Side-chain choices in a minibinder against a Streptomyces nitroreductase domain protein

The target, a nitroreductase domain-containing protein from an unclassified Streptomyces: MVPALARALAGELVRRADEERRLMRQARDRPAGPWREPLAVCRAGNAEALAVIVRRHGWPTTDRVGAPASTAALMILLHAPDLGLQLGCRDLIAQAAADGLCPALHHAYIADHCAVELGLPQFYGTRVDPVTLRPYPVRRPGTLDERRRDVGLGPLDEQLRRLRDGA

The starting binder, 83 residues long: MSAREEIEEIFKELKKALKDGELSFAELNDLYFRMAEIFEEAKEENSDPEDIEFLAEQFDEMLQILDDNGLKEFEEFILFLLN

The predicted pose of the binder on its target:
Amino acid sequence: MVPALARALAGELVRRADEERRLMRQARDRPAGPWREPLAVCRAGNAEALAVIVRRHGWPTTDRVGAPASTAALMILLHAPDLGLQLGCRDLIAQAAADGLCPALHHAYIADHCAVELGLPQFYGTRVDPVTLRPYPVRRPGTLDERRRDVGLGPLDEQLRRLRDGA
Amino acid sequence: MSAREEIEEIFKELKKALKDGELSFAELNDLYFRMAEIFEEAKEENSDPEDIEFLAEQFDEMLQILDDNGLKEFEEFILFLLN
């Protein structure tokens, strides 16, 4: 990927992610306000823009667009209203991580997201039930923390504590 | 200003902004590309191999800081969706 194209894609991804973050903060700060439709429109538009980028250039990996923009792309993907896009990009991210082109952590997040959306047990315990604040079902719990460590996550109990303290 | 001094200034900016809690994806992106440019210029100038290794280590440290902050942002976004 040529440097000018990389910077242009990175710029678009970070602008879109920052706009979504701004709207999410507004929704949290003013829950009675008219934030739901603007946020949904923003997420849909961001997902469409990401889909175009992925179709033309492939997944925006860390080595292509830099860590901030690649993380921004993952955030946009996780909030996309399109499961088909999420499933397709999960497979691209899995390959990129295997090739050392993006963090294994990025695959961990999208793999668990897709598993939960499909009604399947998670691999790394990154998704949490919003009512109980407990993780959705996880595969082979006896080796979970080892698998989490392998992708750069801390122990599950520490993550759950942070979520409960931040709630 | 030397590449080492420039990298040290970038890390000071990053650490200050992270402590202050005011760092957007756009600001992280700007810092990332400033550091990447310094690294590429040092490589083009055929700098001392020890200097290149030092810059690569600093770049990797910045990537780790960015990944750690990205993880924190994802957890906050997940918590928001749950509420």
């Amino acid at each position: 990927m040529v440097p000018a194209l990389a910077r242009a894609l990175a710029g678009e991804l970070v602008r879109r992610a920052d706009e979504e973050r701004r709207l999410m903060r507004q929704a949290r700060d003013r829950p009675a306000g008219p934030w739901r439709e603007p946020l949904a429109v923003c997420r849909a538009g961001n997902a469409e823009a990401l889909a175009v980028i992925v179709r033309r250039h492939g997944w925006p990996t860390t080595d292509r667009v830099g860590a901030p923009a690649s993380t921004a792309a993952l955030m946009i993907l996780l909030h996309a209203p399109d499961l088909g896009l999420q499933l397709g990009c999960r497979d691209l991210i899995a390959q990129a991580a295997a090739d050392g082109l993006c963090p294994a952590l990025h695959h961990a997040y999208i793999a668990d997201h897709c598993a939960v959306e499909l009604g399947l047990p998670q691999f790394y315990g990154t998704r949490v039930d919003p009512v109980t604040l407990r993780p959705y079902p996880v595969r082979r719990p006896g080796t979970l923390d080892e698998r989490r460590r392998d992708v750069g996550l801390g122990p599950l109990d520490e993550q759950l504590r942070r979520l409960r303290d931040g709630a | 200003m030397s590449a080492r001094e420039e990298i040290e200034e970038i890390f000071k900016e990053l650490k200050k902004a992270l402590k202050d809690g005011e760092l957007s994806f756009a600001e992280l992106n700007d810092l990332y590309f400033r550091m990447a440019e310094i690294f590429e210029e040092a490589k083009e100038e055929n700098s001392d191999p020890e200097d290149i290794e030092f810059l690569a280590e600093q770049f990797d440290e910045m990537l780790q800081i960015l990944d750690d902050n990205g993880l924190k942002e994802f957890e906050e976004f997940i918590l928001f969706l749950l509420n």

The site is mostly helical. The binder's second helix lies over target A10, V14, D18 and P68, while its third helix meets a largely hydrophobic surface around target L74, M75, L78 and Y109. Target R7, R21 and R162 form salt bridges with binder glutamates. All structures and effects on binding below come from computation, and none has been measured. Each step is made on the running best and compared with it.

Step 1 is N29M, and scoring places its predicted binding far below the starting design. Binder N29, in the second helix, rests against target V14. The methionine variant yields no reliable bound structure, so there are no new contacts to read. A longer side chain may simply not fit where the helices approach each other.

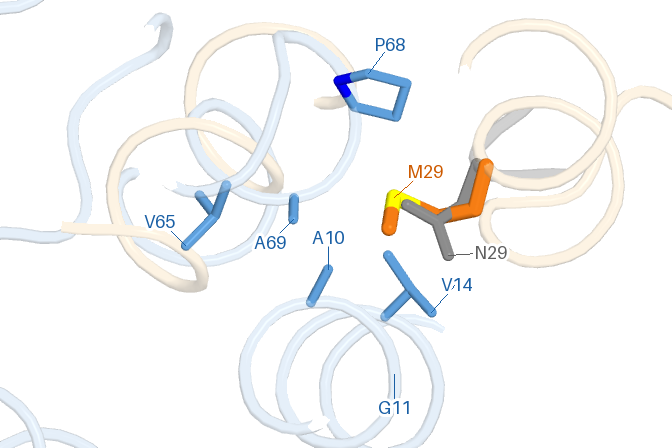
N29M overlaid on the earlier design's pose near target A10, V14 and P68, with the old side chain gray, the new one orange and target residues blue. Each close-up shows one of several predicted models, with close polar atoms joined by dashes; a bond that most other predictions lack is treated as absent in the text.

Step 2, F25K+E37A+F74Y, is predicted to perform far worse than the running best, and the model cannot place it with confidence. Originally, binder F25 nestles among target V14, A17, R21, A72 and M75, E37 pairs with target R7, and F74 lies on the hydrophobic surface by target Y109. Burying a charge, removing a salt bridge and adding a hydroxyl among nonpolar groups could each cost something, but their effects cannot be separated here.

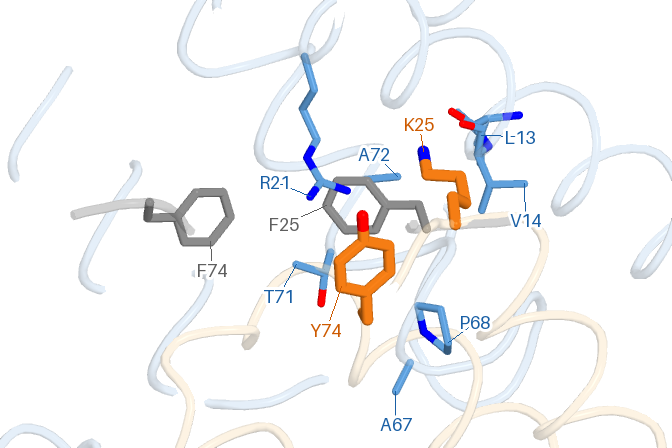
F25K and F74Y overlaid on the earlier design's pose, with target V14, R21, P68, T71 and A72.

Step 3 is F25I, and of the two designs, the better predicted binder is the running best. Isoleucine keeps target V14, M75 and the backbone hydrogen bond to D18, and picks up P68, but no longer packs against A17, D18, R21, T71 or A72. Being hydrophobic is evidently not enough. A side chain that branches right next to the backbone may be the wrong shape for this pocket.

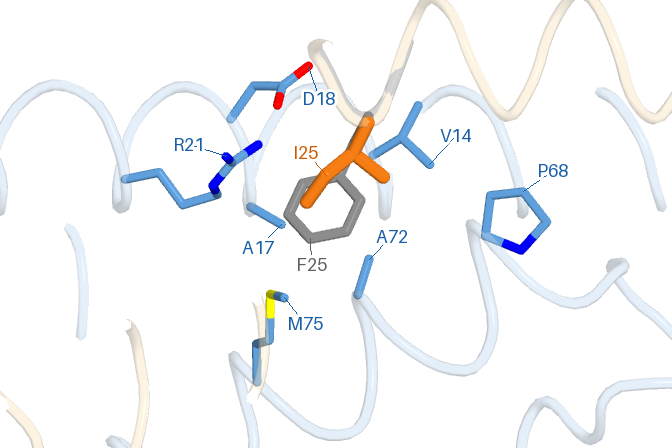
F25I with target V14, A17, D18, R21, P68, A72 and M75.

Step 4 is F74L, with predicted affinity improved over the running best. The phenylalanine in the binder's third helix touches target T71, L74, M75, L78 and Y109, while the leucine keeps L74, M75 and Y109. Since the contact list shrinks, my inference is that a smaller, more flexible side chain sits more comfortably here than a rigid ring. F74L is carried forward.

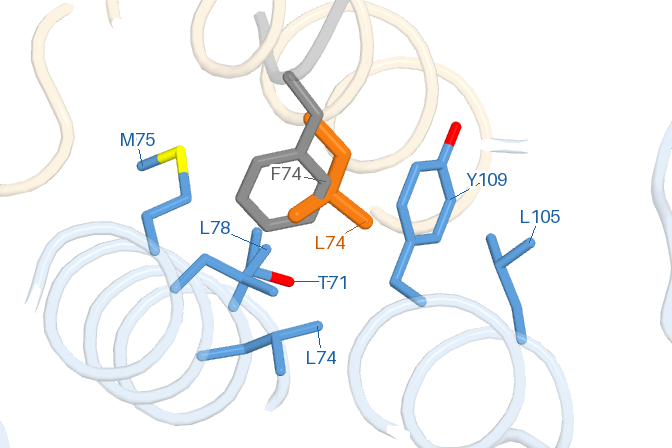
Binder F74L with target T71, L74, M75, L78, L105 and Y109.

In step 5, F33Y, modelled recognition of the target is about equal to that of the running best. The ring still lies against target R7 and A10, and the new hydroxyl hydrogen-bonds to the backbone of target V65. That bond may only repay the cost of taking the hydroxyl out of water. F33 stays.

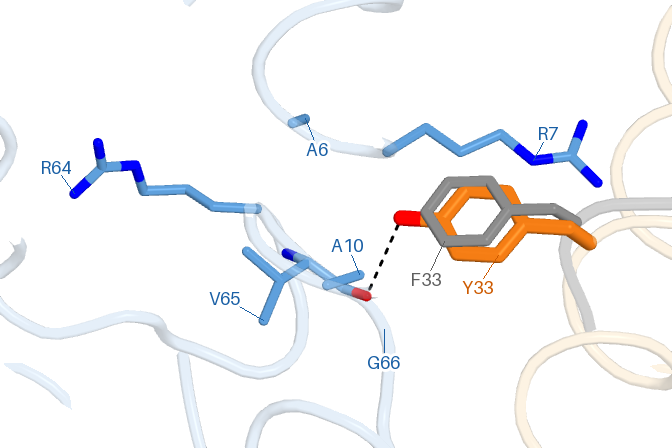
F33Y with target A6, R7, A10 and V65.

Step 6 is Y32N, and scoring puts its predicted binding below the running best. Binder Y32 covers target G66 and P68, where a loop runs into a helix. The short, polar asparagine reaches only P68, and binder F25 also loses touch with target M75. Poorer coverage of this corner is one possible cause, and the tyrosine stays.

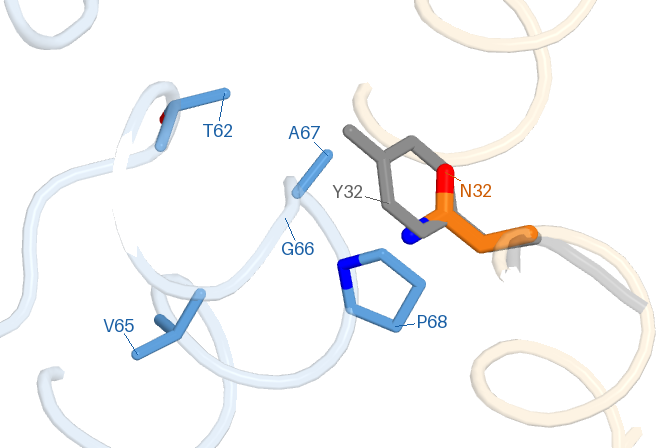
Y32N with target V65, G66, A67 and P68.

Step 7, A26R+N29V, is predicted to perform far worse than the running best and gives no dependable pose. Binder A26 donates a backbone hydrogen bond to target D18, and N29 sits on target V14. Arginine might look like a good partner for D18, but it is bulky, and valine is a poor helix former. Either could be responsible, though this is the second large drop involving position 29.

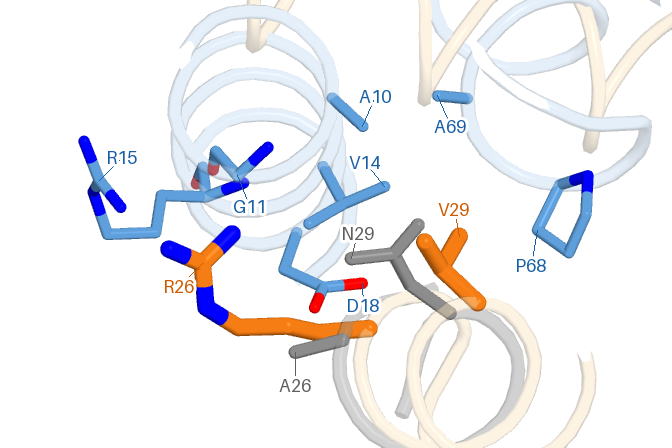
A26R and N29V overlaid on the earlier design's pose, with target V14, R15, D18 and P68.

Step 8 is Y32Q, and neither it nor the running best is the clearly better predicted binder. Glutamine only grazes target V65, G66 and P68, and binder L66 and L71 lose their contacts with target P68 and Y109. So the ring is dispensable, and lost coverage alone cannot explain the asparagine result. Glutamine's greater comfort in a helix may be the difference. Y32 is retained.

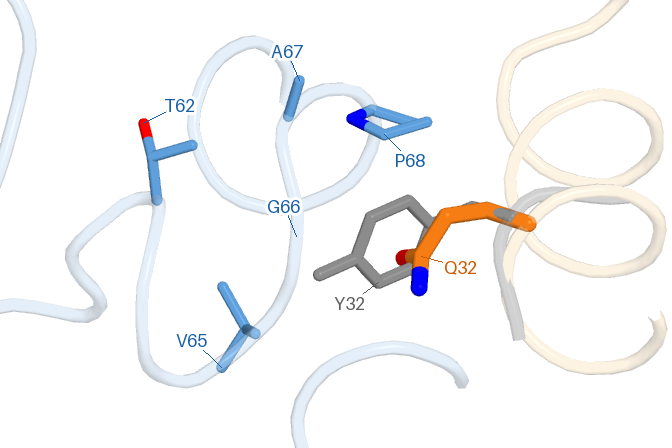
Y32Q with target V65, G66, A67 and P68.

Step 9 is L82E, with expected affinity improved over the running best. In the binder's tail, the leucine only brushes target R127 and P130. Glutamate forms a salt bridge with R127 and a hydrogen bond to target Y136, while binder L74, E75 and I78 gain contacts with target L105, Q159 and R127, respectively. The gain could come from the polar pairing or from this wider resettling. L82E is carried forward.

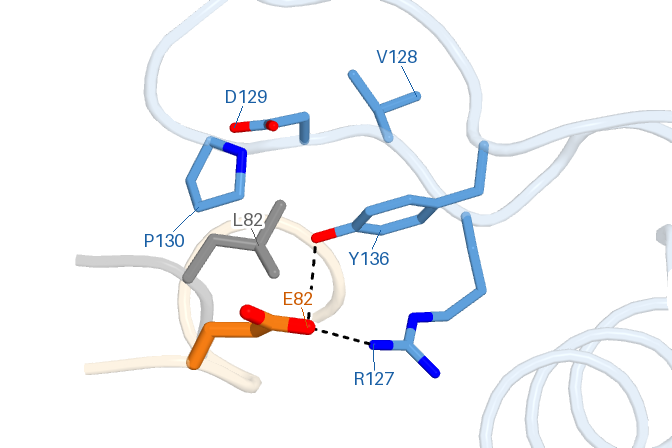
L82E with target R127, V128, P130 and Y136.

In step 10, E44Q, predicted recognition of the target matches the running best. Position 44 is in the binder's second helix, but neither side chain makes a lasting contact with the target, so removing the charge plausibly matters little. The substitution is not kept.

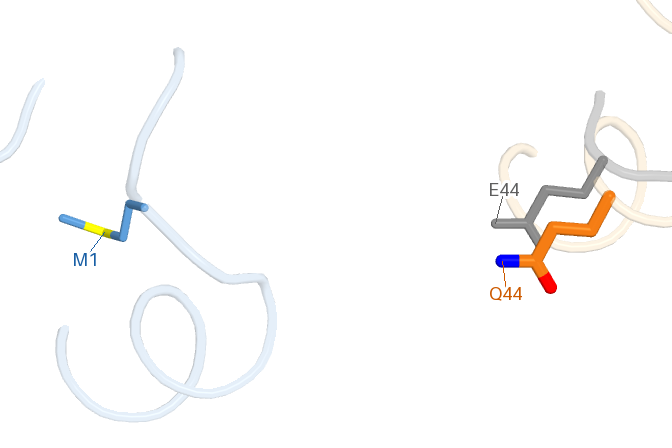
E44Q with target M1.

Step 11 is L71K+F77M, and scoring places its predicted binding above the running best. Binder K71 keeps the leucine's contact with target L105 and adds a hydrogen bond to the backbone of target G152, as a long carbon chain with a polar tip can. At binder position 77, methionine keeps target M75 and H79 and adds L78, but gives up R21, M24 and a backbone hydrogen bond to H79. Neither substitution is tested alone, so the credit belongs to the pair, and both are carried forward.

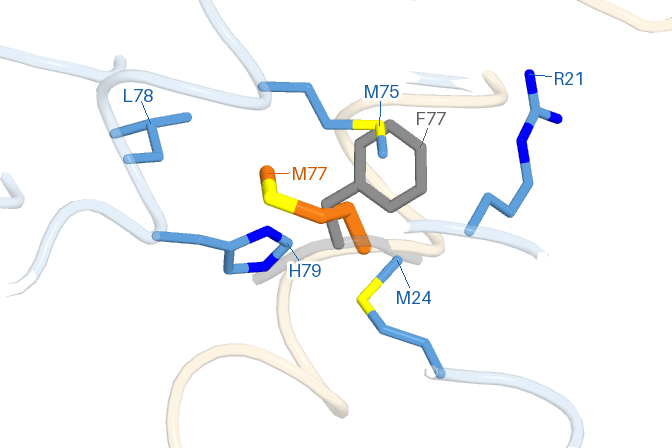
F77M with target R21, M24, M75, L78 and H79.

Step 12, F25L, is predicted to perform on par with the running best. Leucine stops packing against target A17, D18, T71 and M75, but holds V14, R21, A72 and the backbone bond to D18. Isoleucine, in the earlier background, lost R21 and A72, which suggests that reaching these matters more than having a ring. F25 stays in the running best.

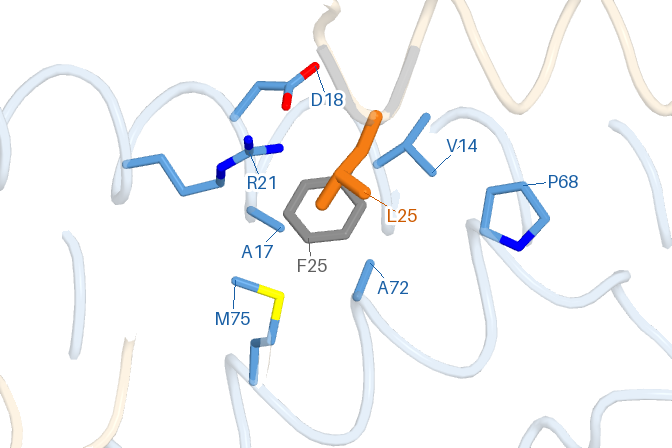
F25L with target V14, D18, R21, A72 and M75.

Step 13 is A26H, and the prediction favors neither the variant nor the running best. The binder's backbone hydrogen bond to target D18 survives, and the imidazole adds no contact. That fits an interaction made by the main chain, and the histidine is not kept.

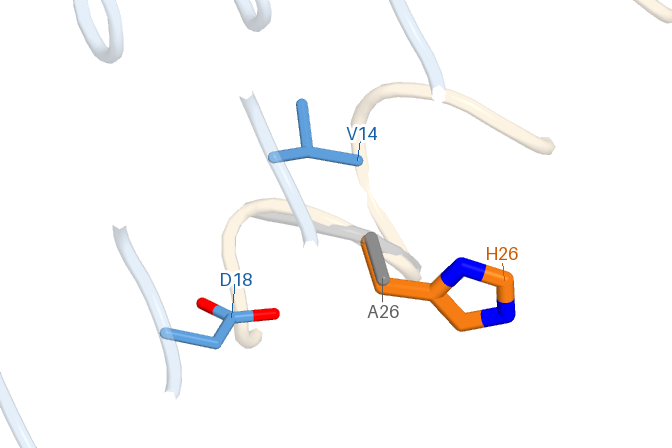
A26H with target V14 and D18.

Step 14 is F25L+A26T, with predicted affinity retained from the running best. Binder L25 sits as it did alone. T26 keeps the backbone bond to target D18 and adds a side-chain hydrogen bond to it, a natural arrangement near the start of a helix, and binder N29 now also touches target A10. These additions bring no clear benefit, so the running best is unchanged.

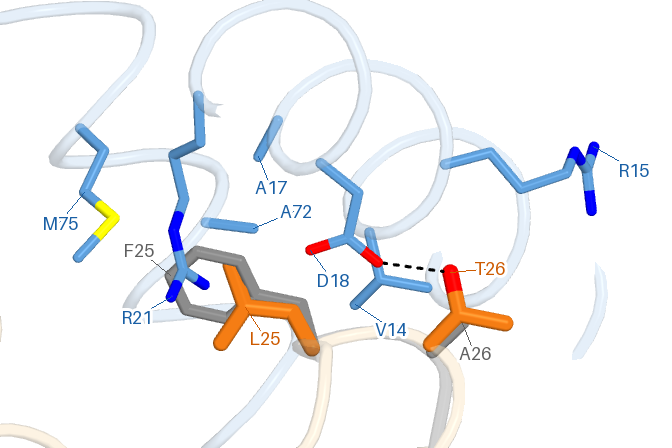
F25L and A26T with target V14, D18, R21 and A72.

In step 15, E82I, modelled recognition of the target is about the same as in the running best. Isoleucine keeps the contact with target P130 and loses the bonds to R127 and Y136, but it also removes a negative charge near target E117. Those effects may offset each other. Either way, the salt bridge is not essential and may not be the whole explanation for step 9. E82 stays.

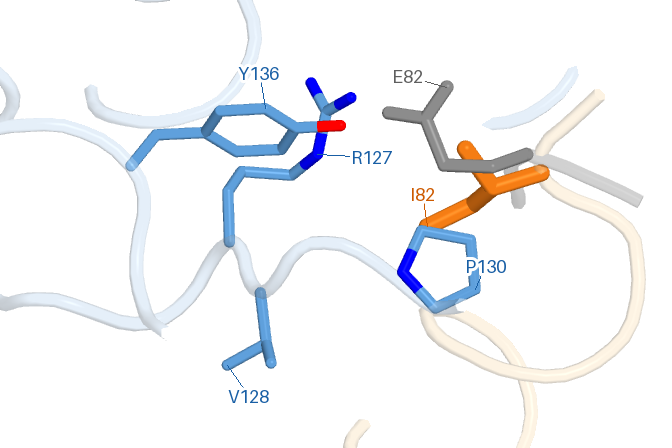
E82I with target R127, V128, P130 and Y136.

Step 16 is F25L+A26T+F80R, and scoring puts its predicted binding above the running best. Binder L25 and T26 make the same contacts as in step 14, where the pair was neutral, so the gain points to F80R, at least in their company. The local contacts do not explain it. Binder F80 lies against target R28 and makes a backbone hydrogen bond to target R43, whereas R80 loses both and puts a like charge near R28. Elsewhere, binder F33 gains target A6 and binder L74 gains target M75, while other contacts drop away. All three substitutions are carried forward.

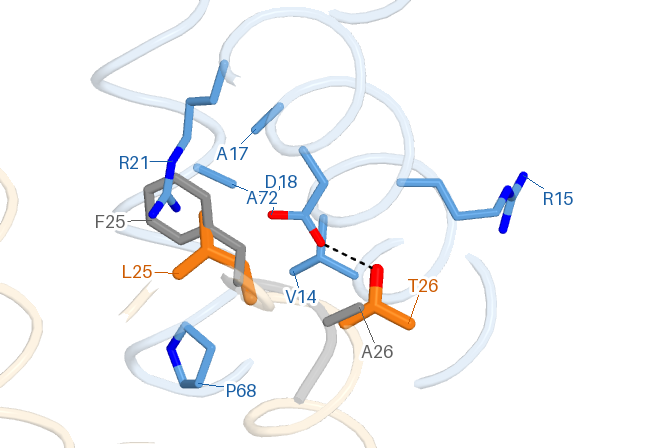
F25L and A26T with target V14, D18, R21, P68 and A72.

Step 17, I78V+L79A, is predicted to perform about as well as the running best. In the binder's third helix, V78 keeps the isoleucine's contact with target Y109 and adds R127. L79 rests on target R162 and L163, while alanine only skims P130 and L163. Binder Y32, E75 and M77 regain contacts, which may compensate for the smaller side chains. The pair is not kept.

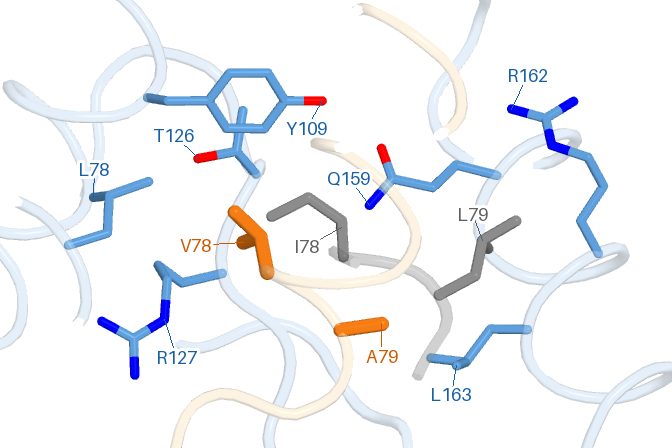
I78V and L79A with target Y109, R127, R162 and L163.

The overall best is the step 16 design, F25L+A26T+L71K+F74L+F77M+F80R+L82E. It has a confidently modelled interface and is predicted to bind far better than the start.

Its sequence: MSAREEIEEIFKELKKALKDGELSLTELNDLYFRMAEIFEEAKEENSDPEDIEFLAEQFDEMLQILDDNGKKELEEMILRLEN

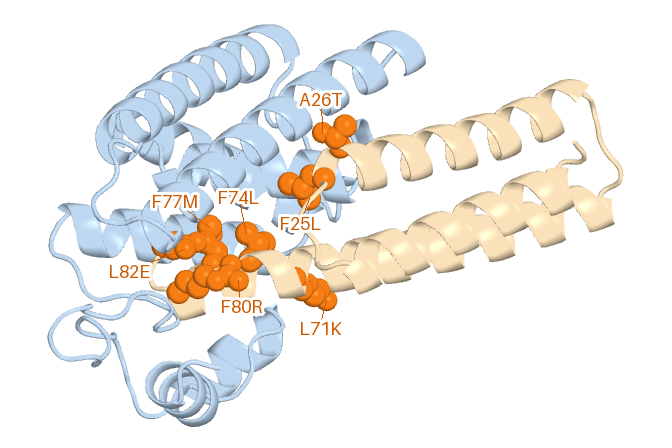
The whole final complex, with the target pale blue, the binder pale orange and the side chains that differ from the start as orange spheres.

For this target, the predictions favor a binder anchored by two helices. On the second helix, they favor phenylalanine or leucine at 25, reaching target V14, R21 and A72, with the backbone at 25 and 26 bonded to target D18. Position 26 accepts alanine, histidine or threonine. Asparagine is the safest choice at 29, while 32 accepts tyrosine or glutamine and 33 either aromatic tested. On the third helix, they favor leucine over phenylalanine at 74, against target L74, M75 and Y109, and lysine at 71 together with methionine at 77. Binder E37, E73 and E75 pair with target R7, R21 and R162 in the final model, though none is tested alone.

Near the binder's tail, arginine at 80 is favored alongside L25 and T26, and glutamate or isoleucine serves at 82. I would not design around a particular contact there, since E82 ends up paired with target R28 instead of R127. The predictions argue against isoleucine at 25, methionine at 29, asparagine at 32, and the combinations F25K+E37A+F74Y and A26R+N29V. Overall, they favor side chains that fit the site over those that merely add bulk or another hydrogen bond.